Q: The target is a DUF306 domain-containing protein from Steroidobacteraceae: MVTLLAMAACNSNEPRSPTSKGSDEVTFELAGTRWALVQLGDKPVTISEGGREAYIALNSTDGSVVGHAGCNRLSTNYKQSGAQLSFGDLVTTRMYCPDIPTETALLDAMKATAGWRIAGSQLELLNSQQAPVARFEARNL

The starting binder is a nanobody, numbered sequentially along its chain: QVQLVESGGGLVQVGGSLRLSCVVSGSVPRLDLMGWYRQAPGKRREMVADIDLLGFTDYAGSVKGRFTISRDNAKKTSYLQMNNVKPEDTGVYYCRLFSGLDYWGQGTQVTVSS

The predicted pose of the binder on its target:
Amino acid sequence: MVTLLAMAACNSNEPRSPTSKGSDEVTFELAGTRWALVQLGDKPVTISEGGREAYIALNSTDGSVVGHAGCNRLSTNYKQSGAQLSFGDLVTTRMYCPDIPTETALLDAMKATAGWRIAGSQLELLNSQQAPVARFEARNL
Amino acid sequence: QVQLVESGGGLVQVGGSLRLSCVVSGSVPRLDLMGWYRQAPGKRREMVADIDLLGFTDYAGSVKGRFTISRDNAKKTSYLQMNNVKPEDTGVYYCRLFSGLDYWGQGTQVTVSS
Repeated sequence: MVTLLAMAACNSNEPRSPTSKGSDEVTFELAGTRWALVQLGDKPVTISEGGREAYIALNSTDGSVVGHAGCNRLSTNYKQSGAQLSFGDLVTTRMYCPDIPTETALLDAMKATAGWRIAGSQLELLNSQQAPVARFEARNL
Repeated sequence: QVQLVESGGGLVQVGGSLRLSCVVSGSVPRLDLMGWYRQAPGKRREMVADIDLLGFTDYAGSVKGRFTISRDNAKKTSYLQMNNVKPEDTGVYYCRLFSGLDYWGQGTQVTVSS
């Protein structure tokens, strides 16, 4: 979805893309943004009461990925070439909680990831058939 | 060998303040996620706060607005500033480093007295 209705939660410190610094349009980079999980496949994600928001964050300095998968912290690496994106082996902590099904689905979506796109404040991960497998919303630092 | 050493625990009065420190020694590839957990007797270890490599922080609801986590990457150290402490903050506080592997400190006792 391309929308100038940029969410109220837009990160005011987000580095600007090739557009001028004075533009009202906020662009988010794949790396350096906290991407909060909002959808897996065609199902919206809701956080269990008392639970933690699932998210990923990509670090362009060393190619690392960190985040929270639902019940567990996750760590991996990524490779990006233009619109192509893949994650390496996913390593998680080993805690149980009610959000394990969401966690499992996110890890599966990350394993299936072959591409990405950003529209406004939203990131979509795409499989090898260019179908969305997960959608995220940018969060403020 | 990687070691996490907590310091700063002890006795503190209700409403008081305490600052915990955790120093990571040894060789680790990166300091992805540093955090603090706590455990009261007979209860499960629970997350208190963590901070990732990009500086994003998360807090348990029970400590939001009272505790602050920070990190100093050059010193390989995380800090937990505990303000306005309450009796329910009593427990053993463990620092944690998640960096592909999960590393835990030995814990430091915090006791909040009335």

A: All structures and outcomes here are computed predictions about the interface, not measurements.

Q: In what direction, if any, would D50W/G100S move binding?

A: Upward, by prediction, so this variant becomes the baseline. In CDR2, D50 gives up salt bridges to target R52 and R73 for a tryptophan resting against R73, while binder D58 gains a bridge to R73. CDR3 position 100 only grazes the target either way. Neither replacement can be credited alone.

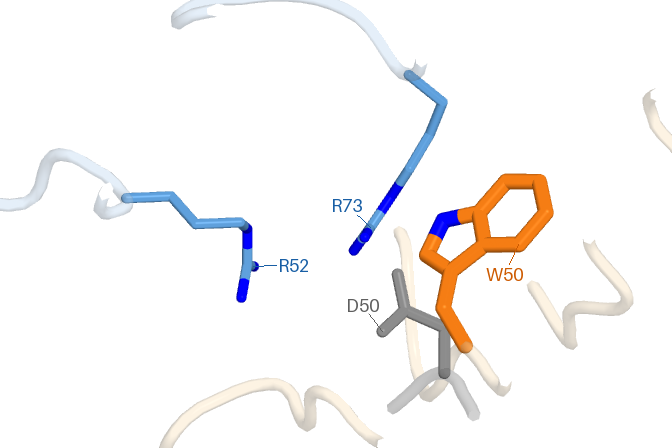
D50W beside target R52 and R73, with the old side chain gray, the new one orange and target residues blue. The close-ups each come from a single predicted structure, whose polar contacts are dashed; the discussion ignores those that don't recur across predictions.

Q: Does D32E/F56L weaken the interaction?

A: Yes, the predicted interaction weakens sharply, with no reliable placement for the binder. In the baseline, CDR1's D32 hydrogen-bonds to target S75, and CDR2's F56 lies against target T33, R34, A57 and L141. A longer acid, the loss of the ring, or both may spoil the fit.

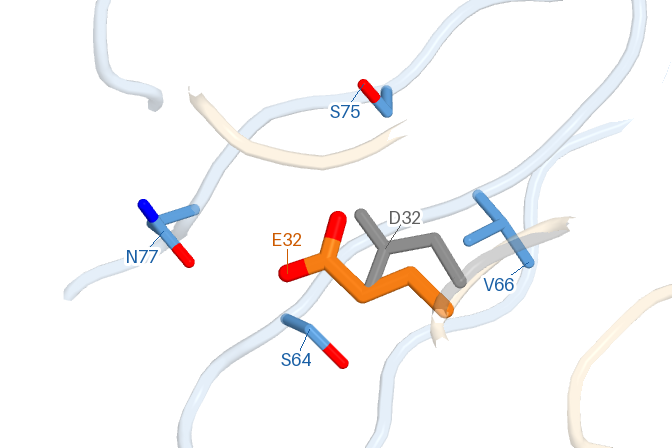
D32E with target S64, V66, S75 and N77.

Q: True or false: D52I would outperform the baseline.

A: False, it is predicted to underperform badly. D52 in CDR2 hydrogen-bonds to target Y55 and touches V66. Isoleucine cannot form that bond, which may be why no dependable pose emerges.

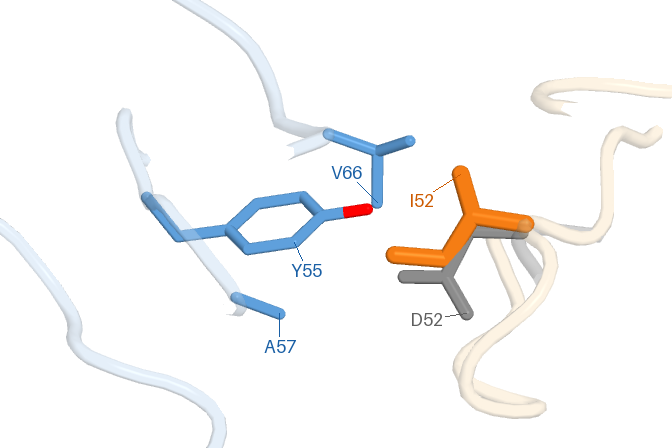
D52I overlaid on the baseline pose, with target Y55, A57 and V66.

Q: What would you expect from D52R/R96L/F98I?

A: Expect much weaker binding, with no clear docking arrangement. Besides reversing the charge at binder position 52, this alters CDR3, where R96 touches target T93 and F98 spreads across target R73 to S75 and V91 to T93. Isoleucine may cover that surface poorly, but the effects cannot be separated.

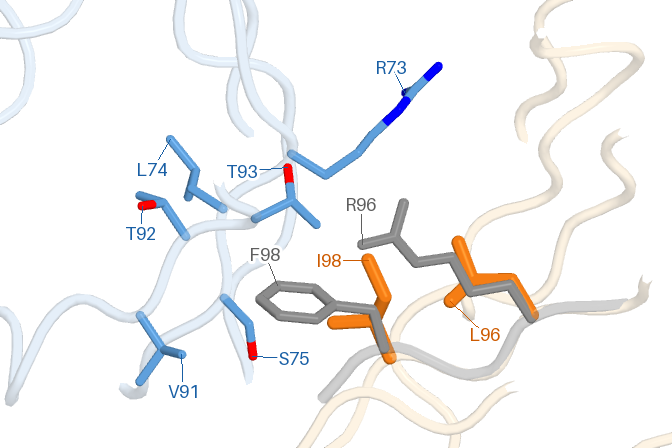
F98I/R96L overlaid on the baseline pose, with target R73, L74, S75, V91, T92 and T93.

Q: Tell me if D52M compromises binding.

A: Yes, predicted binding is severely compromised, and the pose is uncertain. Flexible methionine fails as branched isoleucine does, suggesting that the spot by target Y55 and V66 needs aspartate's small size or polarity.

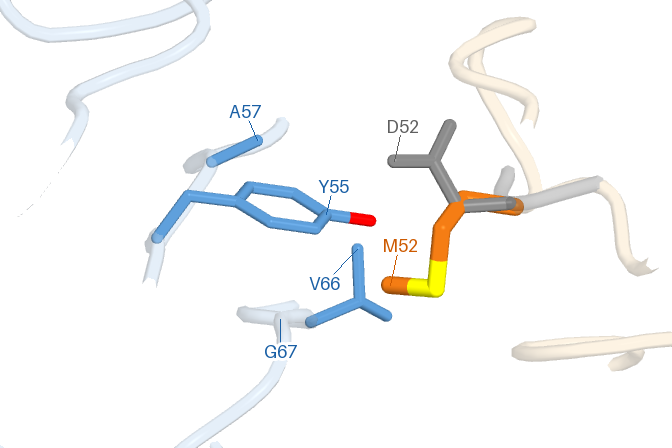
D52M overlaid on the baseline pose, with target Y55, A57, V66 and G67.

Q: Which way, if any, would R30Y/F56S move binding?

A: Far downward, in a prediction that yields no trustworthy pose. CDR1's R30 normally touches target S64 and hydrogen-bonds to S75 and the T76 backbone. Tyrosine may not reproduce those bonds, and serine lacks the broad surface of binder F56. Either could be responsible.

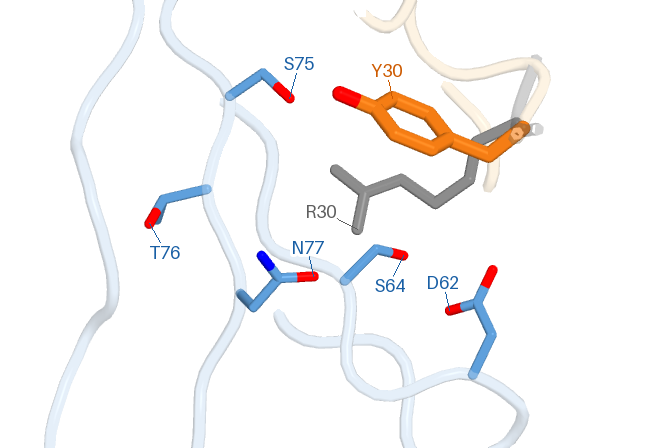
R30Y overlaid on the baseline pose, with target D62, S64, S75, T76 and N77.

Q: Does L33F weaken the interaction?

A: No, the modelled interaction tightens, and L33F joins the baseline. This CDR1 residue keeps its contacts with target V66 and R73 and now reaches G67 and L74. The larger ring probably fills space over these strands, where glycine leaves room, outweighing binder L54's lost contact with target G32.

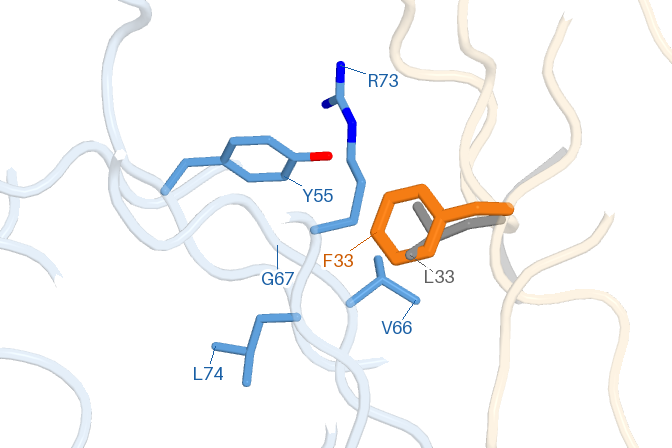
L33F with target Y55, V66, G67, R73 and L74.

Q: True or false: F56Y would outperform the baseline.

A: False, it is predicted to underperform. Phenylalanine touches target R34, A57 and L141, whereas tyrosine retains only R34. The added hydroxyl may sit poorly beside the two nonpolar side chains.

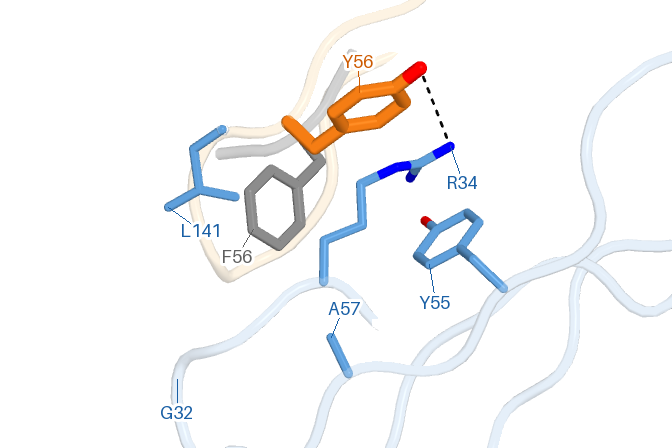
F56Y with target G32, R34, Y55, A57 and L141.

Q: What would you expect with D32S/L54Q?

A: Expect far weaker binding and no settled pose. Serine may be too short to keep D32's hydrogen bond to target S75, while glutamine puts a polar group where CDR2's L54 meets target A57 and N59. Their shares of the loss are unknown.

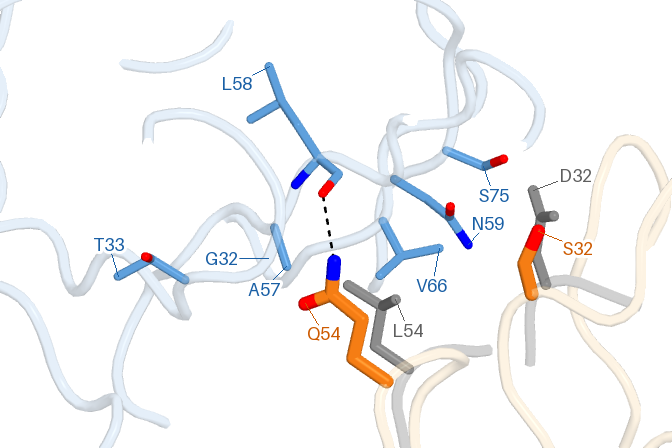
L54Q/D32S with target G32, T33, A57, L58, N59, V66 and S75.

Q: Tell me if R30K/D58Q compromises binding.

A: Yes, heavily, in the prediction, and the binder cannot be placed reliably. Lysine keeps the charge but offers fewer hydrogen-bond donors toward target S75 and T76. In CDR2, neutral glutamine cannot keep D58's salt bridges to target R52 and R73. Both changes may matter.

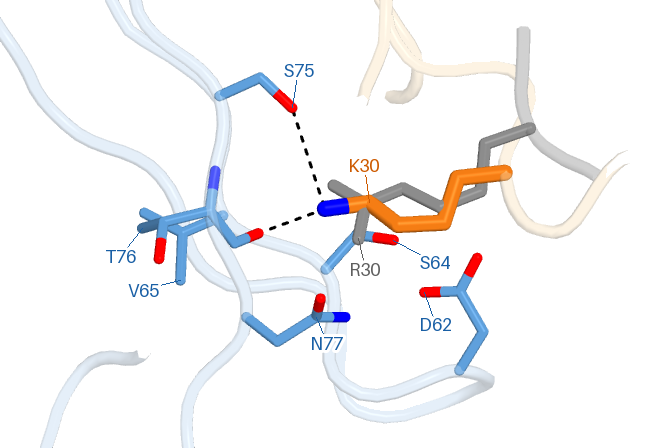
R30K with target D62, S64, V65, S75, T76 and N77.

Q: In what direction, if any, would L53K/L54S/D58E move binding?

A: No direction; predicted binding stays about level, so the baseline stands. The pose shifts, however. In CDR2, K53 rests against target S64, which leucine only brushes. S54 leaves target A57 and N59 for V66 and a hydrogen bond to R73, and E58 bridges only to target R52. Binder R30 loses its usual partners but bonds to the backbone of target D89. Gains and losses seem to cancel.

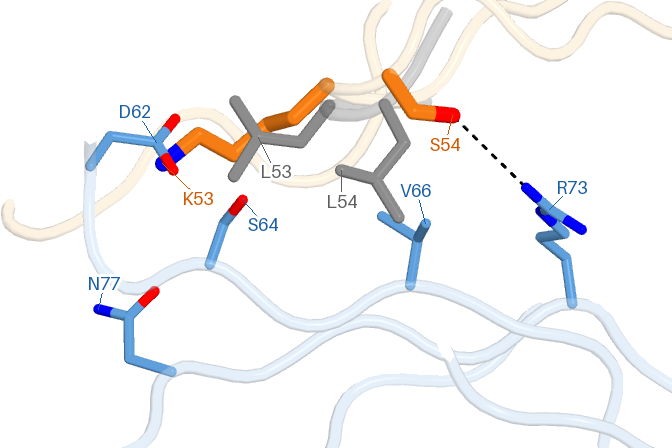
L53K/L54S with the baseline overlaid on the variant's pose, beside target D62, S64, V66, R73 and N77.

Q: Does D52E/D58M/S100R weaken the interaction?

A: Yes, it is predicted to weaken greatly, leaving no credible pose. Glutamate may overshoot D52's bond to target Y55, methionine cannot form D58's salt bridges, and arginine adds bulk where S100 skims target S75 and V91. No single cause is isolated.

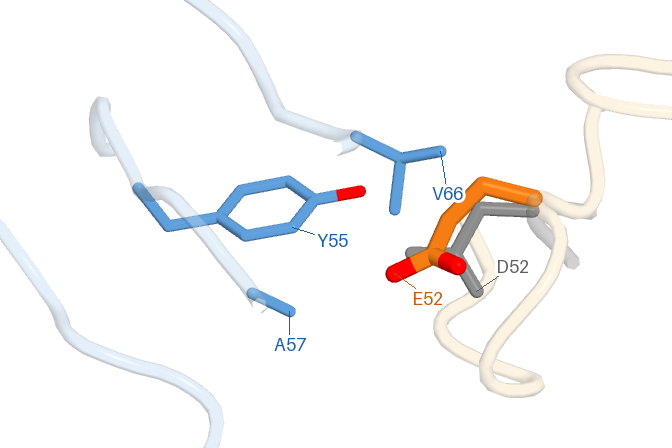
D52E overlaid on the baseline pose, with target Y55, A57 and V66.

Q: True or false: F33Y/D52G/L54Y would outperform the baseline.

A: False, it is predicted to fall far short, with its placement unresolved. Glycine removes the side chain that bonds to target Y55, and the tyrosines might crowd the target strands around V66 and A57.

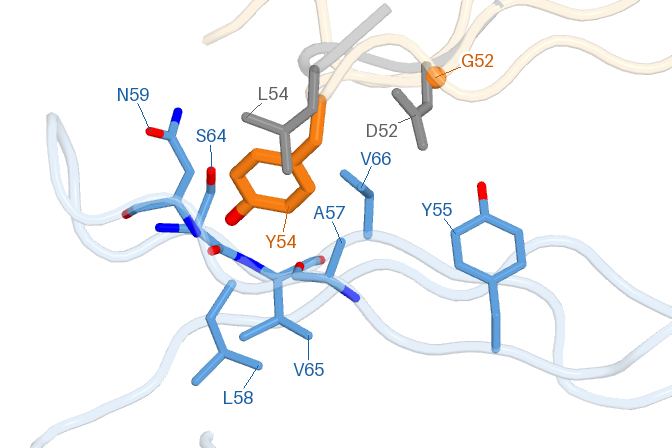
L54Y/D52G overlaid on the baseline pose, with target Y55, A57, L58, N59, S64, V65 and V66.

Q: What would you expect from P29E/L31I/W50D?

A: Expect much stronger binding; this variant becomes the baseline. Restoring D50 exchanges tryptophan's contact with target R73 for salt bridges to both R52 and R73. Binder framework residue M47 regains target R52, and binder D58 regains its bridge to target R34, though it lies less closely against R52.

Charge pairing is a plausible reason, yet the earlier variant that removes D50 also improves on its baseline, so the surrounding sequence may matter. CDR1 positions 29 and 31 make no lasting target contact before or after, so contacts cannot explain any contribution from them.

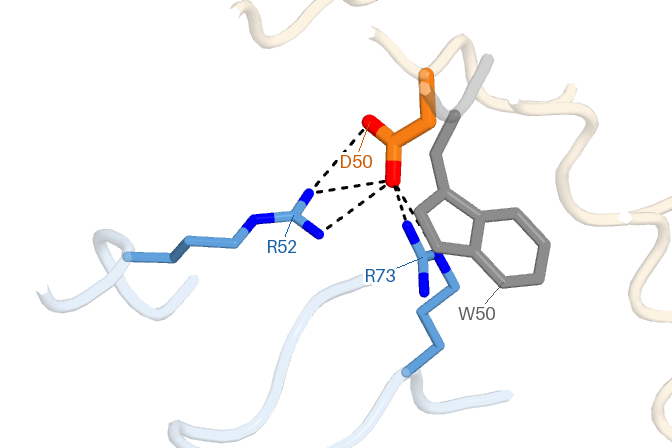
W50D with target R52 and R73.

Q: Tell me if L53H/D58R compromises binding.

A: Yes, predicted binding is badly compromised. Binder position 58 loses its bridges to target R34 and R52 and brings a positive charge near R52, which also loses its bridge to binder D50. H53 gains a hydrogen bond to target S64, and R58 bonds to target H68 and the E53 backbone, but these apparently cannot offset the charge mismatch.

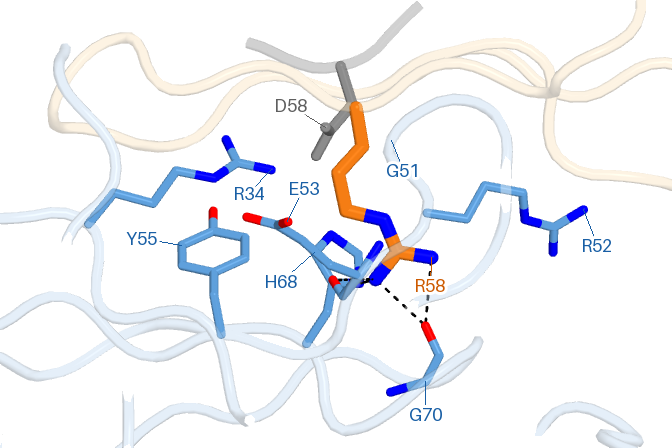
D58R with target R34, G51, R52, E53, Y55, H68 and G70.

Q: Which design comes out best overall?

A: The one carrying P29E/L31I/L33F/G100S, with D50 restored. Its interface is confidently modelled, and it is predicted to bind far better than the start.

Its sequence is: QVQLVESGGGLVQVGGSLRLSCVVSGSVERIDFMGWYRQAPGKRREMVADIDLLGFTDYAGSVKGRFTISRDNAKKTSYLQMNNVKPEDTGVYYCRLFSSLDYWGQGTQVTVSS

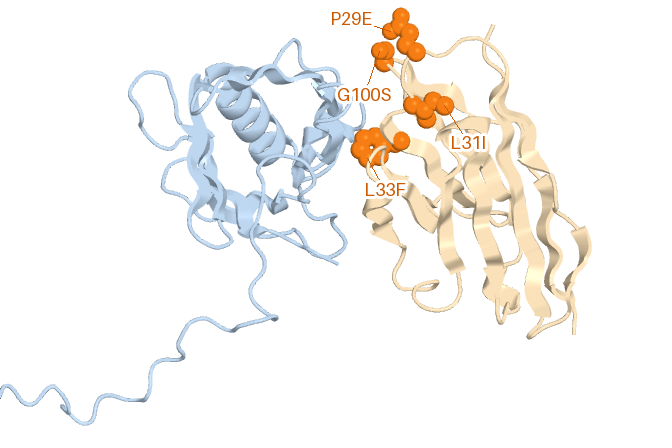
The whole final complex, with the target pale blue, the binder pale orange and side chains that differ from the start as orange spheres.

Q: What does this target want from a binder?

A: The predictions favor acids facing its arginines: binder D50 toward target R52 and R73, and binder D58 toward target R34 and R52. They also favor aspartate at binder position 52, bonding to target Y55, and phenylalanine at 33 over target V66 and G67 and at 56 by target R34 and A57.

Binder F98 covers target R73 and V91 to T93, while binder R30 and D32 hydrogen-bond along target S75 to N77. Keeping these looks prudent, although they are only ever replaced in combination.

The predictions argue against hydrophobic replacements at binder position 52, a ring hydroxyl at 56 and, less directly, a neutral or positive side chain at 58.